Editing a nanobody against HypA

The target is the hydrogenase maturation factor HypA from Cyanophyceae: MAELWLMQNLLETAVNRARQLGAHHIHEIKIQIGAASDVTPESLAQAFEVVKNGTIAQDAHLHSEYLPIVCYCATCNVEFQPIDPLYQCPECHQPYCEIRQGQELELNDLEIS

The starting binder is a nanobody (VHH): QVQLQESGGGLVQAGGSLRLSCAASRSRGVILSTNWYRQPPGMQRELVATILFNGITDYADSVKGRFTISRDRARNTVYLQMNSLKPEDTGVYYCNAVIYYSRENEPLDYWGQGTQVTVSS

Structure prediction before any mutation:
């Protein structure tokens, strides 16, 4: 449901960019997905197979780069990848450290002709 | 929980400019859109500008060509540049973020406190 809407908007961006470059076909779409987005590569791939029909991306492959959550502890002045849902600093164990990476949902690149 | 903090409002003469900012705290989920609304005195809140997660923007007819919405992803901040201001632009401006969480059936709306913009003739 929400993944269809998300993928439709990502695809619209890809199609618009391809058309601005004078392309007639999209062969590959590369996106970045952050682990904190609550969106999985699998769910977007399923949505893509639905929304691509009837577009210049109909025969395209979707490639996803999955980016980890990176947090920051201001007390210890360190960045870390949390191993737990509380985002605890590995040094001082302070929970709920600031998220600095992992919210991405972006079109990175296209292969067109 | 996303927290939104607006800034940049104030008093300005007609023909002047202001730049509003909406800083969002980082959280889980994805911001589907960030929107600016305004509420003129004695009127209903109205949508002014939208920026989607993919960068697509849209504007109310009354502000097209004068207002520009933009985003700084590094600061997690959305701006509304307001040029050629008119007395009719006077009102309280609100930042709204629509956020998707996979655990929810529907996206959730978050609102800032609002910032006053007053345009004198």
């Amino acid at each position: 449901m929400a993944e269809l809407w998300l993928m439709q908007n990502l695809l619209e961006t890809a199609v618009n960019r391809a058309r601005q470059l004078g392309a007639h076909h999209i062969h590959e779409i590369k996106i970045q997905i952050g682990a904190a987005s609550d969106v999985t590569p699998e769910s977007l791939a399923q949505a893509f197979e639905v929304v691509k029909n009837g577009t210049i991306a109909q025969d395209a492959h979707l490639h996803s780069e999955y980016l980890p959550i990176v947090c920051y502890c201001a007390t210890c002045n360190v960045e870390f990848q949390p191993i737990d849902p509380l985002y605890q600093c590995p040094e001082c164990h302070q929970p709920y450290c600031e998220i600095r990476q992992g919210q991405e949902l972006e079109l990175n690149d296209l292969e067109i002709s | 929980q996303v927290q939104l903090q607006e800034s940049g409002g104030g008093l300005v003469q007609a023909g002047g400019s202001l730049r509003l900012s909406c800083a969002a705290s980082r959280s889980r989920g994805v911001i589907l859109s960030t929107n600016w609304y305004r509420q003129p005195p004695g009127m209903q809140r109205e949508l002014v500008a939208t920026i989607l997660f993919n960068g697509i923007t849209d504007y109310a007819d009354s502000v097209k060509g004068r207002f520009t919405i933009s985003r700084d992803r590094a600061r997690n901040t959305v701006y509304l540049q307001m040029n050629s201001l008119k007395p009719e632009d006077t009102g309280v401006y609100y930042c709204n973020a629509v956020i998707y969480y996979s655990r929810e059936n529907e996206p959730l709306d978050y609102w800032g406190q609002g910032t006053q913009v007053t345009v004198s003739s």

The site on the target includes a helix bearing W5, L6 and N9, a stretch from A35 to V39, loop residues around Y87, and strand residues I99 and L105. Numbering is sequential along each chain, rather than by an antibody scheme, and every edit is to the binder. All structures and outcomes here come from prediction, not measurement, and real binding may differ.

1. If you try L52T/N105G, what outcome for binding would you anticipate? A predicted decline, so the starting design stays. L52 in CDR2 only grazes target N9, and the smaller, polar threonine makes no lasting contact. Position 105 in CDR3 stays clear of the target either way. The contacts explain little, and neither edit can be singled out.

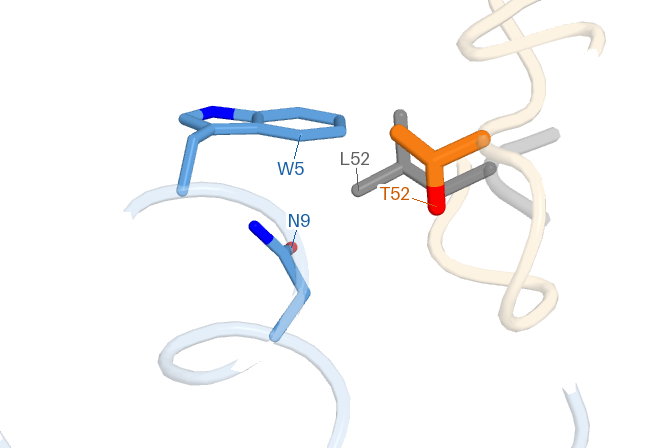
L52T near target W5 and N9, with the old side chain gray, the new one orange and target residues blue, as in all the close-ups. Throughout, dashed lines are the polar contacts of just the one model drawn; the description keeps to bonds found in a majority of the models.

2. What is the impact of F53L/N54F on binding strength? Predicted strength drops sharply, and the model cannot place the binder reliably. In CDR2, F53 lies against target W5, L6, N9, L10 and L105, while N54 hydrogen-bonds to target T13 and the N9 backbone. Leucine offers less surface than the ring, and phenylalanine cannot supply those hydrogen bonds. Either loss could be responsible.

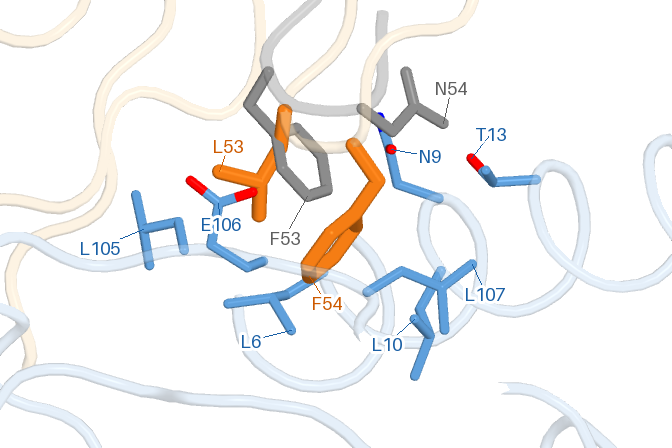
F53L/N54F with target L6, N9, L10, T13 and L105.

3. Does I56L/Y101G show enhanced affinity over the best design so far? No, predicted affinity is comparable, and the edits are not kept. I56 in CDR2 rests against target E12, whereas leucine just brushes N9 and E12. Position 101 in CDR3 skims target D38 with or without its ring. Both positions appear peripheral.

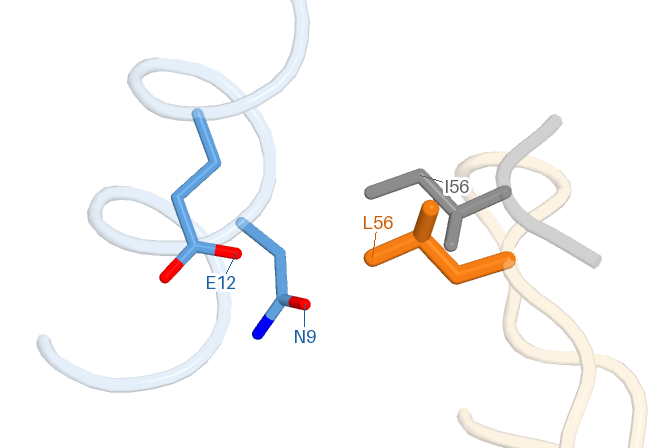
I56L beside target N9 and E12.

4. How is binding affected by L32I/Y100G? Very negatively in the prediction, which finds no dependable binding arrangement. L32 in CDR1 sits against target W5 and L6. Y100 in CDR3 contacts target A2 and V39 and hydrogen-bonds to E3. Glycine removes that whole side chain, plausibly the greater loss, although isoleucine also changes the shape at 32.

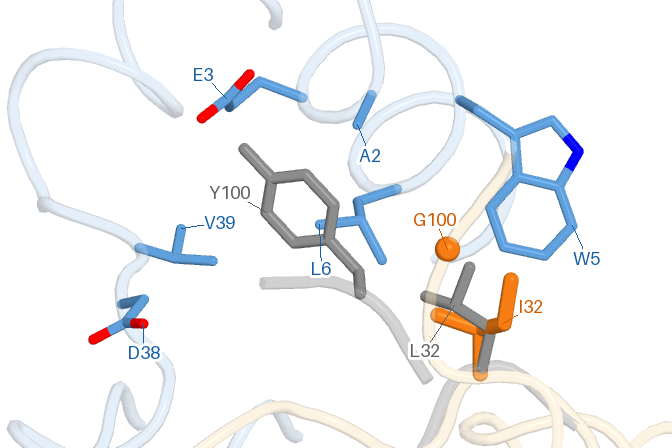
L32I/Y100G laid onto the earlier pose, with target A2, E3, W5, L6 and V39.

5. Should R26Y/S102P be kept, cut or regarded with indifference? Kept: predicted binding improves, making this the best design so far. In CDR1, R26 touches target I99 and Q103, and tyrosine retains only Q103. In CDR3, proline adds target V39 to the D38 contact that serine makes. Binder Y100 also settles against target E3, while binder S27 loses its backbone hydrogen bond to Q103 and framework R73 fits less closely against E106. Proline may help by stiffening the loop, but the two edits share the credit.

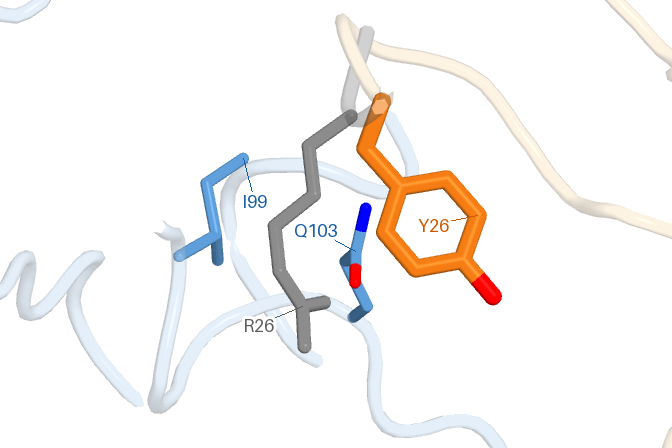
R26Y near target I99 and Q103, with the old binder laid onto the new pose.

6. What would you expect V30A to do to binding? A steep predicted decline, with no trustworthy placement of the binder. V30 in CDR1 nestles against target S37 and L105. Alanine lacks two of its carbons and probably leaves that space underfilled. Because the edit comes alone, it shows how much rests on this small side chain.

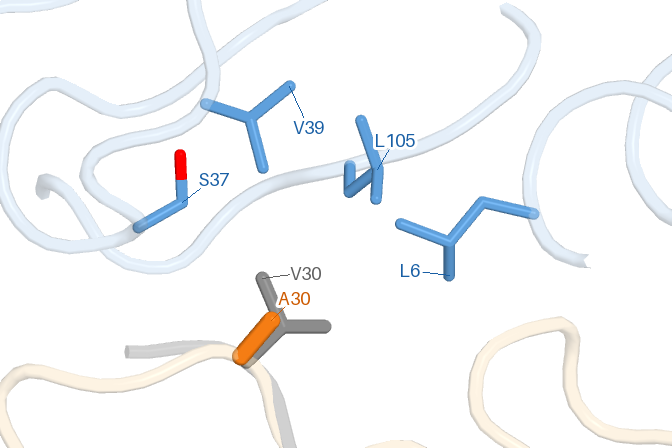
V30A laid onto the earlier pose, with target L6, S37, V39 and L105.

7. What impact does R28D/L32F have on binding strength? Modelled strength decreases greatly, and the docking becomes uncertain. R28 in CDR1 forms a salt bridge with target D38, touches A36, and hydrogen-bonds to Y87 and the A35 backbone. Aspartate would bring a like charge toward D38, while phenylalanine may crowd target W5 and L6. Their effects cannot be separated here.

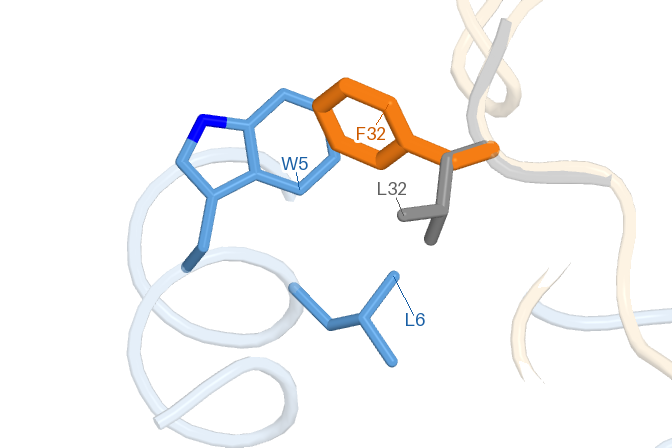
L32F laid onto the earlier pose, with target W5 and L6.

8. Does G29L/V30I have higher affinity than the best design so far? No, predicted affinity is much diminished, and no convincing complex emerges. G29 in CDR1 hydrogen-bonds to target A36, backbone to backbone, a close approach that may leave no room for leucine. Isoleucine also adds bulk where V30 meets target S37 and L105. Crowding at either position is plausible.

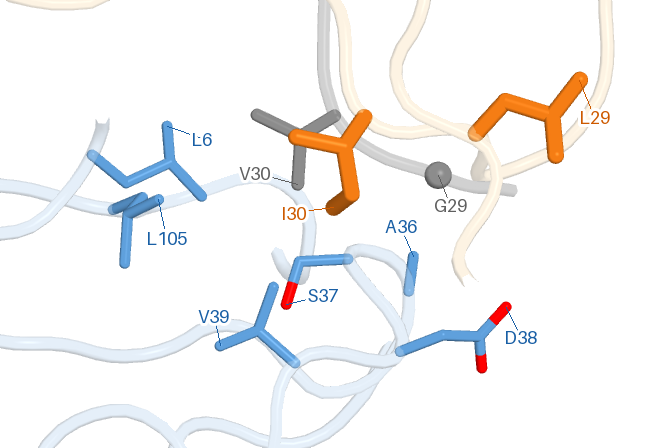
G29L/V30I laid onto the earlier pose, with target A36, S37 and L105.

9. How does S27M/D58N affect binding? Positively, by prediction, and this becomes the best design so far. S27 in CDR1 has only glancing contacts, but the long, flexible methionine reaches target L86, Y87 and Y96, and its backbone hydrogen-bonds to Y87. Position 58 in CDR2 has no lasting contact before or after. Binder R103 now leans on target D38, and binder N54 gains contact and a hydrogen bond with N9 while losing its bond to T13. Covering the nonpolar patch is the likeliest benefit, though M27 is not tested alone.

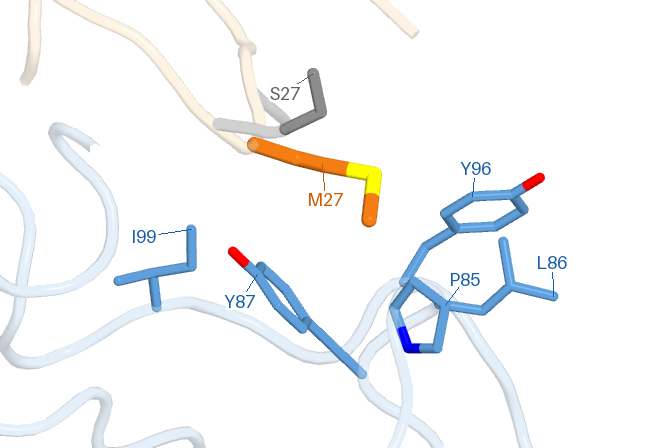
S27M with target P85, L86, Y87, Y96 and I99.

10. What is your call on P107I: keep, cut or indifferent? Keep, since computed binding improves, and it joins the best design so far. Neither residue at this CDR3 position holds a contact with the target. Elsewhere, binder Y100 gains target L6, and binder N54 trades a hydrogen bond to N9 for one to T13. Replacing proline may let the loop settle differently, but direct contacts do not explain the gain.

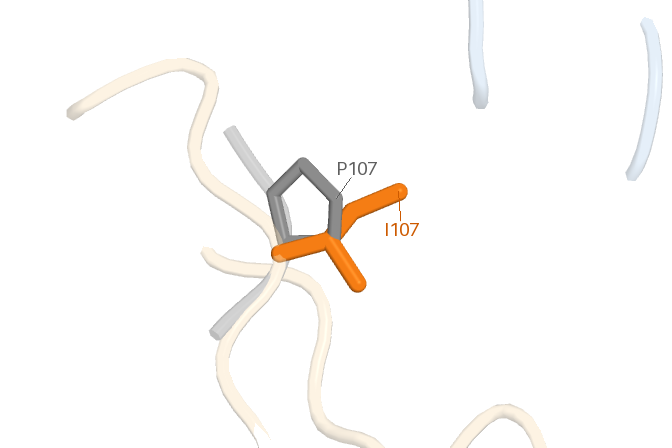
P107I, with no target residue close enough to be drawn.

11. If you try G29L/V30A, what do you anticipate for binding? A large predicted decline, with the binder's position left unresolved. Leucine may disturb the backbone pairing of G29 with target A36, and alanine shrinks the side chain against S37 and L105. V30A was already very damaging alone, so this says little about G29L itself.

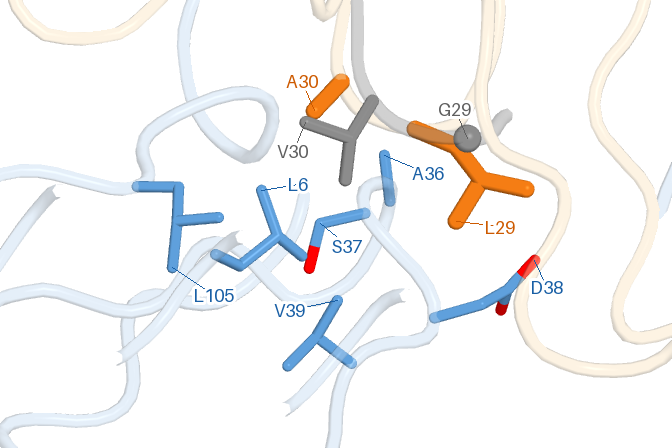
G29L/V30A laid onto the earlier pose, with target A36, S37 and L105.

12. How does R28V/R103N change binding strength? Expected strength falls a long way, and the model finds no reliable fit. R28 in CDR1 and R103 in CDR3 both form salt bridges with target D38, and R28 also hydrogen-bonds to Y87. The shorter, neutral replacements remove both positive partners of D38. That likely explains the loss, without showing which arginine matters more.

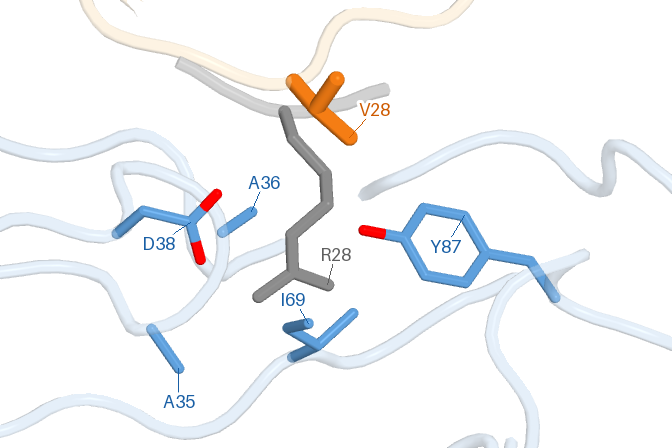
R28V laid onto the earlier pose, with target A35, A36, D38 and Y87.

13. Does L32Y enhance affinity over the best design so far? No, predicted affinity is far lower, and the binder has no well-defined placement. Leucine fits against target W5 and L6, where tyrosine would have to lodge a larger, rigid ring and a polar hydroxyl. Together with the candidate containing L32F, this suggests the space does not suit an aromatic ring.

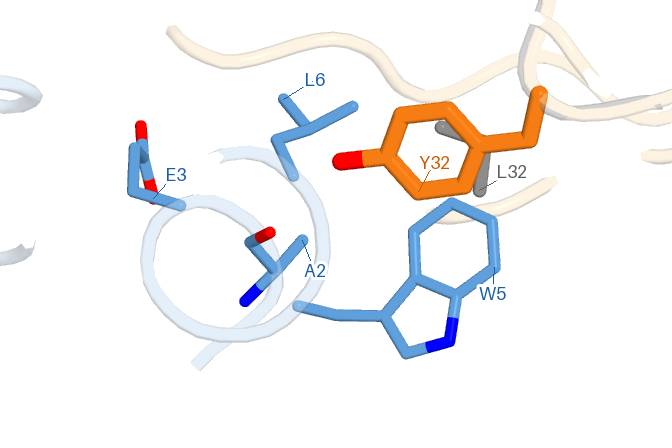
L32Y laid onto the earlier pose, with target A2, E3, W5 and L6.

14. How is binding affected by P102Y? Very negatively, according to the model, which can no longer dock the binder with confidence. P102 sits compactly against target D38 and V39. Tyrosine adds considerable bulk and releases proline's restraint on the backbone, and either change could unsettle CDR3.

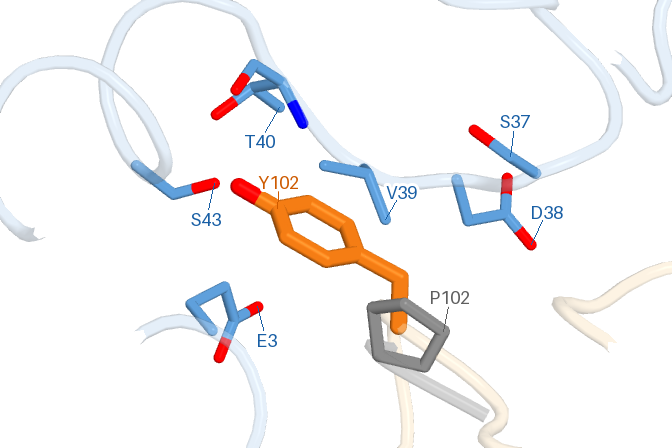
P102Y laid onto the earlier pose, with target E3, S37, D38 and V39.

15. Would you keep L32I/F53Y, cut it or be indifferent? Cut it, because predicted binding worsens. I32 still meets target W5 but loses L6. Y53 retains the contacts of phenylalanine and adds hydrogen bonds to the backbone of target L6 and L10, while binder N54 gains one to N9. The lost contact or the cost of burying a hydroxyl may outweigh these bonds. The milder decline also hints that Y100G drove the larger one in candidate 4, though the backgrounds differ.

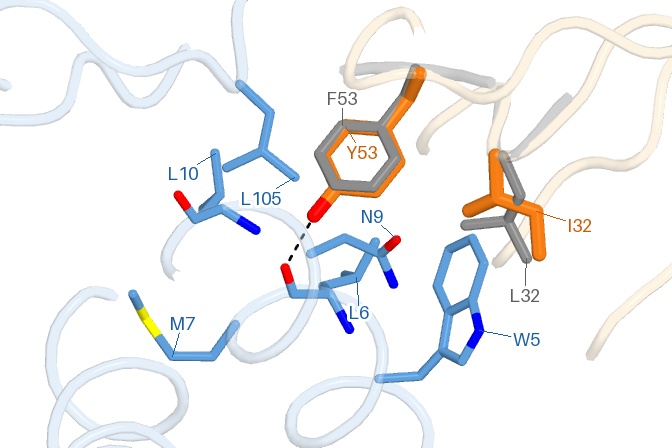
L32I/F53Y with target W5, L6, N9, L10 and L105.

16. What outcome for binding would you anticipate from Y26R/P102S? A large predicted decline on restoring these starting residues. Y26 lies against target Q103 and hydrogen-bonds to it through the backbone, whereas arginine now holds no lasting contact. S102 keeps target D38 and V39 and even adds a hydrogen bond to E3. The loss may reflect the missing Q103 contact, a looser CDR3, or both.

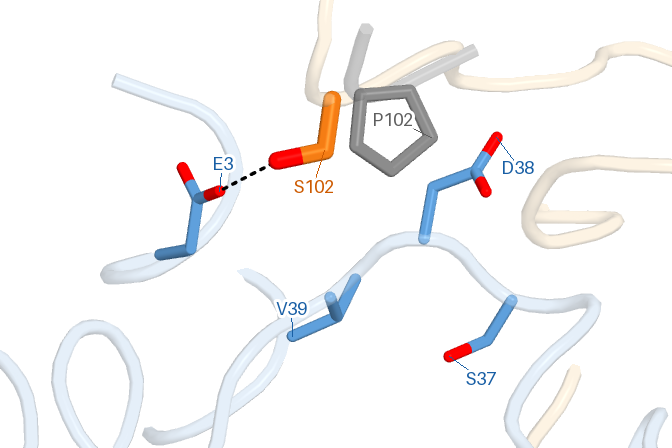
P102S with target E3, S37, D38 and V39.

17. What is the impact of P102L on binding strength? Predicted strength decreases greatly. Leucine loses target V39, touches E3 and D38, and makes a backbone hydrogen bond to D38, as does binder R103. Binder Y100 loses target L6, binder N54 switches a hydrogen bond from T13 to N9, and acidic binder E104 comes close to acidic D38. These shifts suggest that proline sets the loop's shape, which would fit the tyrosine and serine results too.

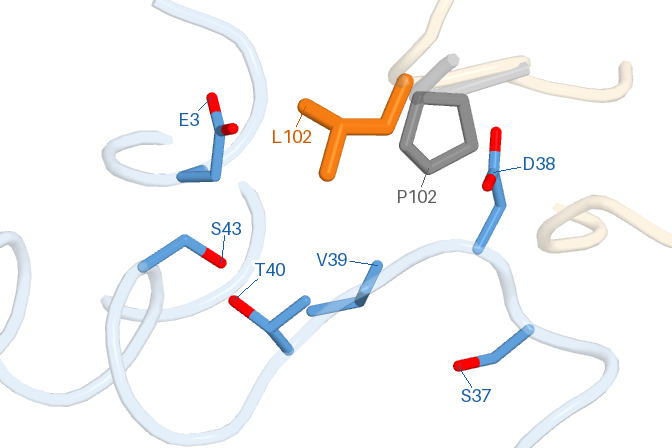
P102L with target E3, S37, D38 and V39.

18. Does G29E/L32G show greater affinity than the best design so far? No, modelled affinity is much diminished, and no credible binding mode remains. Glutamate adds bulk and charge where G29 pairs with the backbone of target A36, and glycine strips away the side chain covering W5 and L6. Either could account for the result.

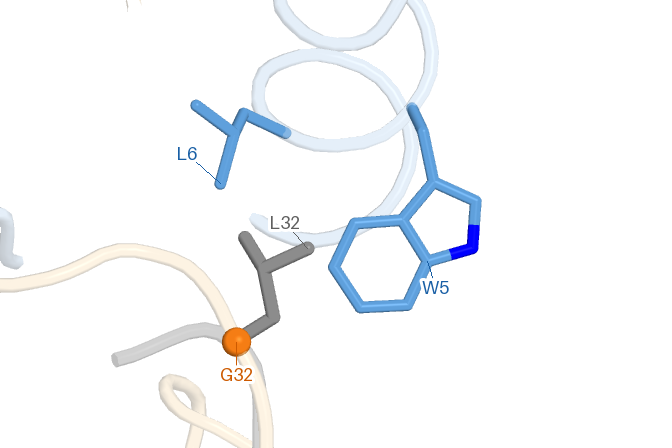
L32G laid onto the earlier pose, with target W5 and L6.

The best design overall is candidate 10, which carries R26Y/S27M/D58N/S102P/P107I. It is predicted to bind far better than the start, with a confidently modelled interface: QVQLQESGGGLVQAGGSLRLSCAASYMRGVILSTNWYRQPPGMQRELVATILFNGITNYADSVKGRFTISRDRARNTVYLQMNSLKPEDTGVYYCNAVIYYPRENEILDYWGQGTQVTVSS

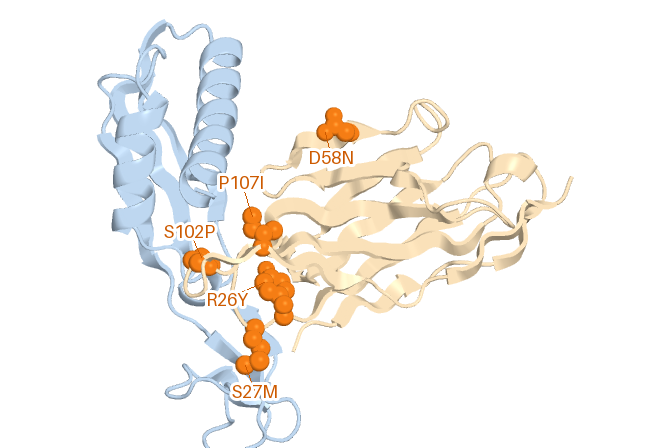
The whole final complex, with the target pale blue, the binder pale orange and the side chains that differ from the start as orange spheres.

The predictions favor closely fitted nonpolar side chains over the target's helix and neighboring strand: binder V30 against S37 and L105, L32 against W5 and L6, and F53 across W5, L6, N9, L10 and L105. Around these they favor polar partners, with binder N54 bonding to target N9 and T13, and Y100 to E3. Near target D38 they favor the positive charges of binder R28 and R103, proline at 102, and glycine at 29 beside A36. Binder M27 covers target L86, Y87 and Y96, Y26 meets Q103, and I107 seems to help indirectly.

The evidence is firmest for binder positions 30, 32, 102 and 107, which were edited alone. The predictions argue against shrinking V30, putting a ring at 32 or replacing P102 and, less directly, against adding a side chain at 29 or removing the arginines facing D38. Extra hydrogen bonds do not appear to make up for a poorer fit.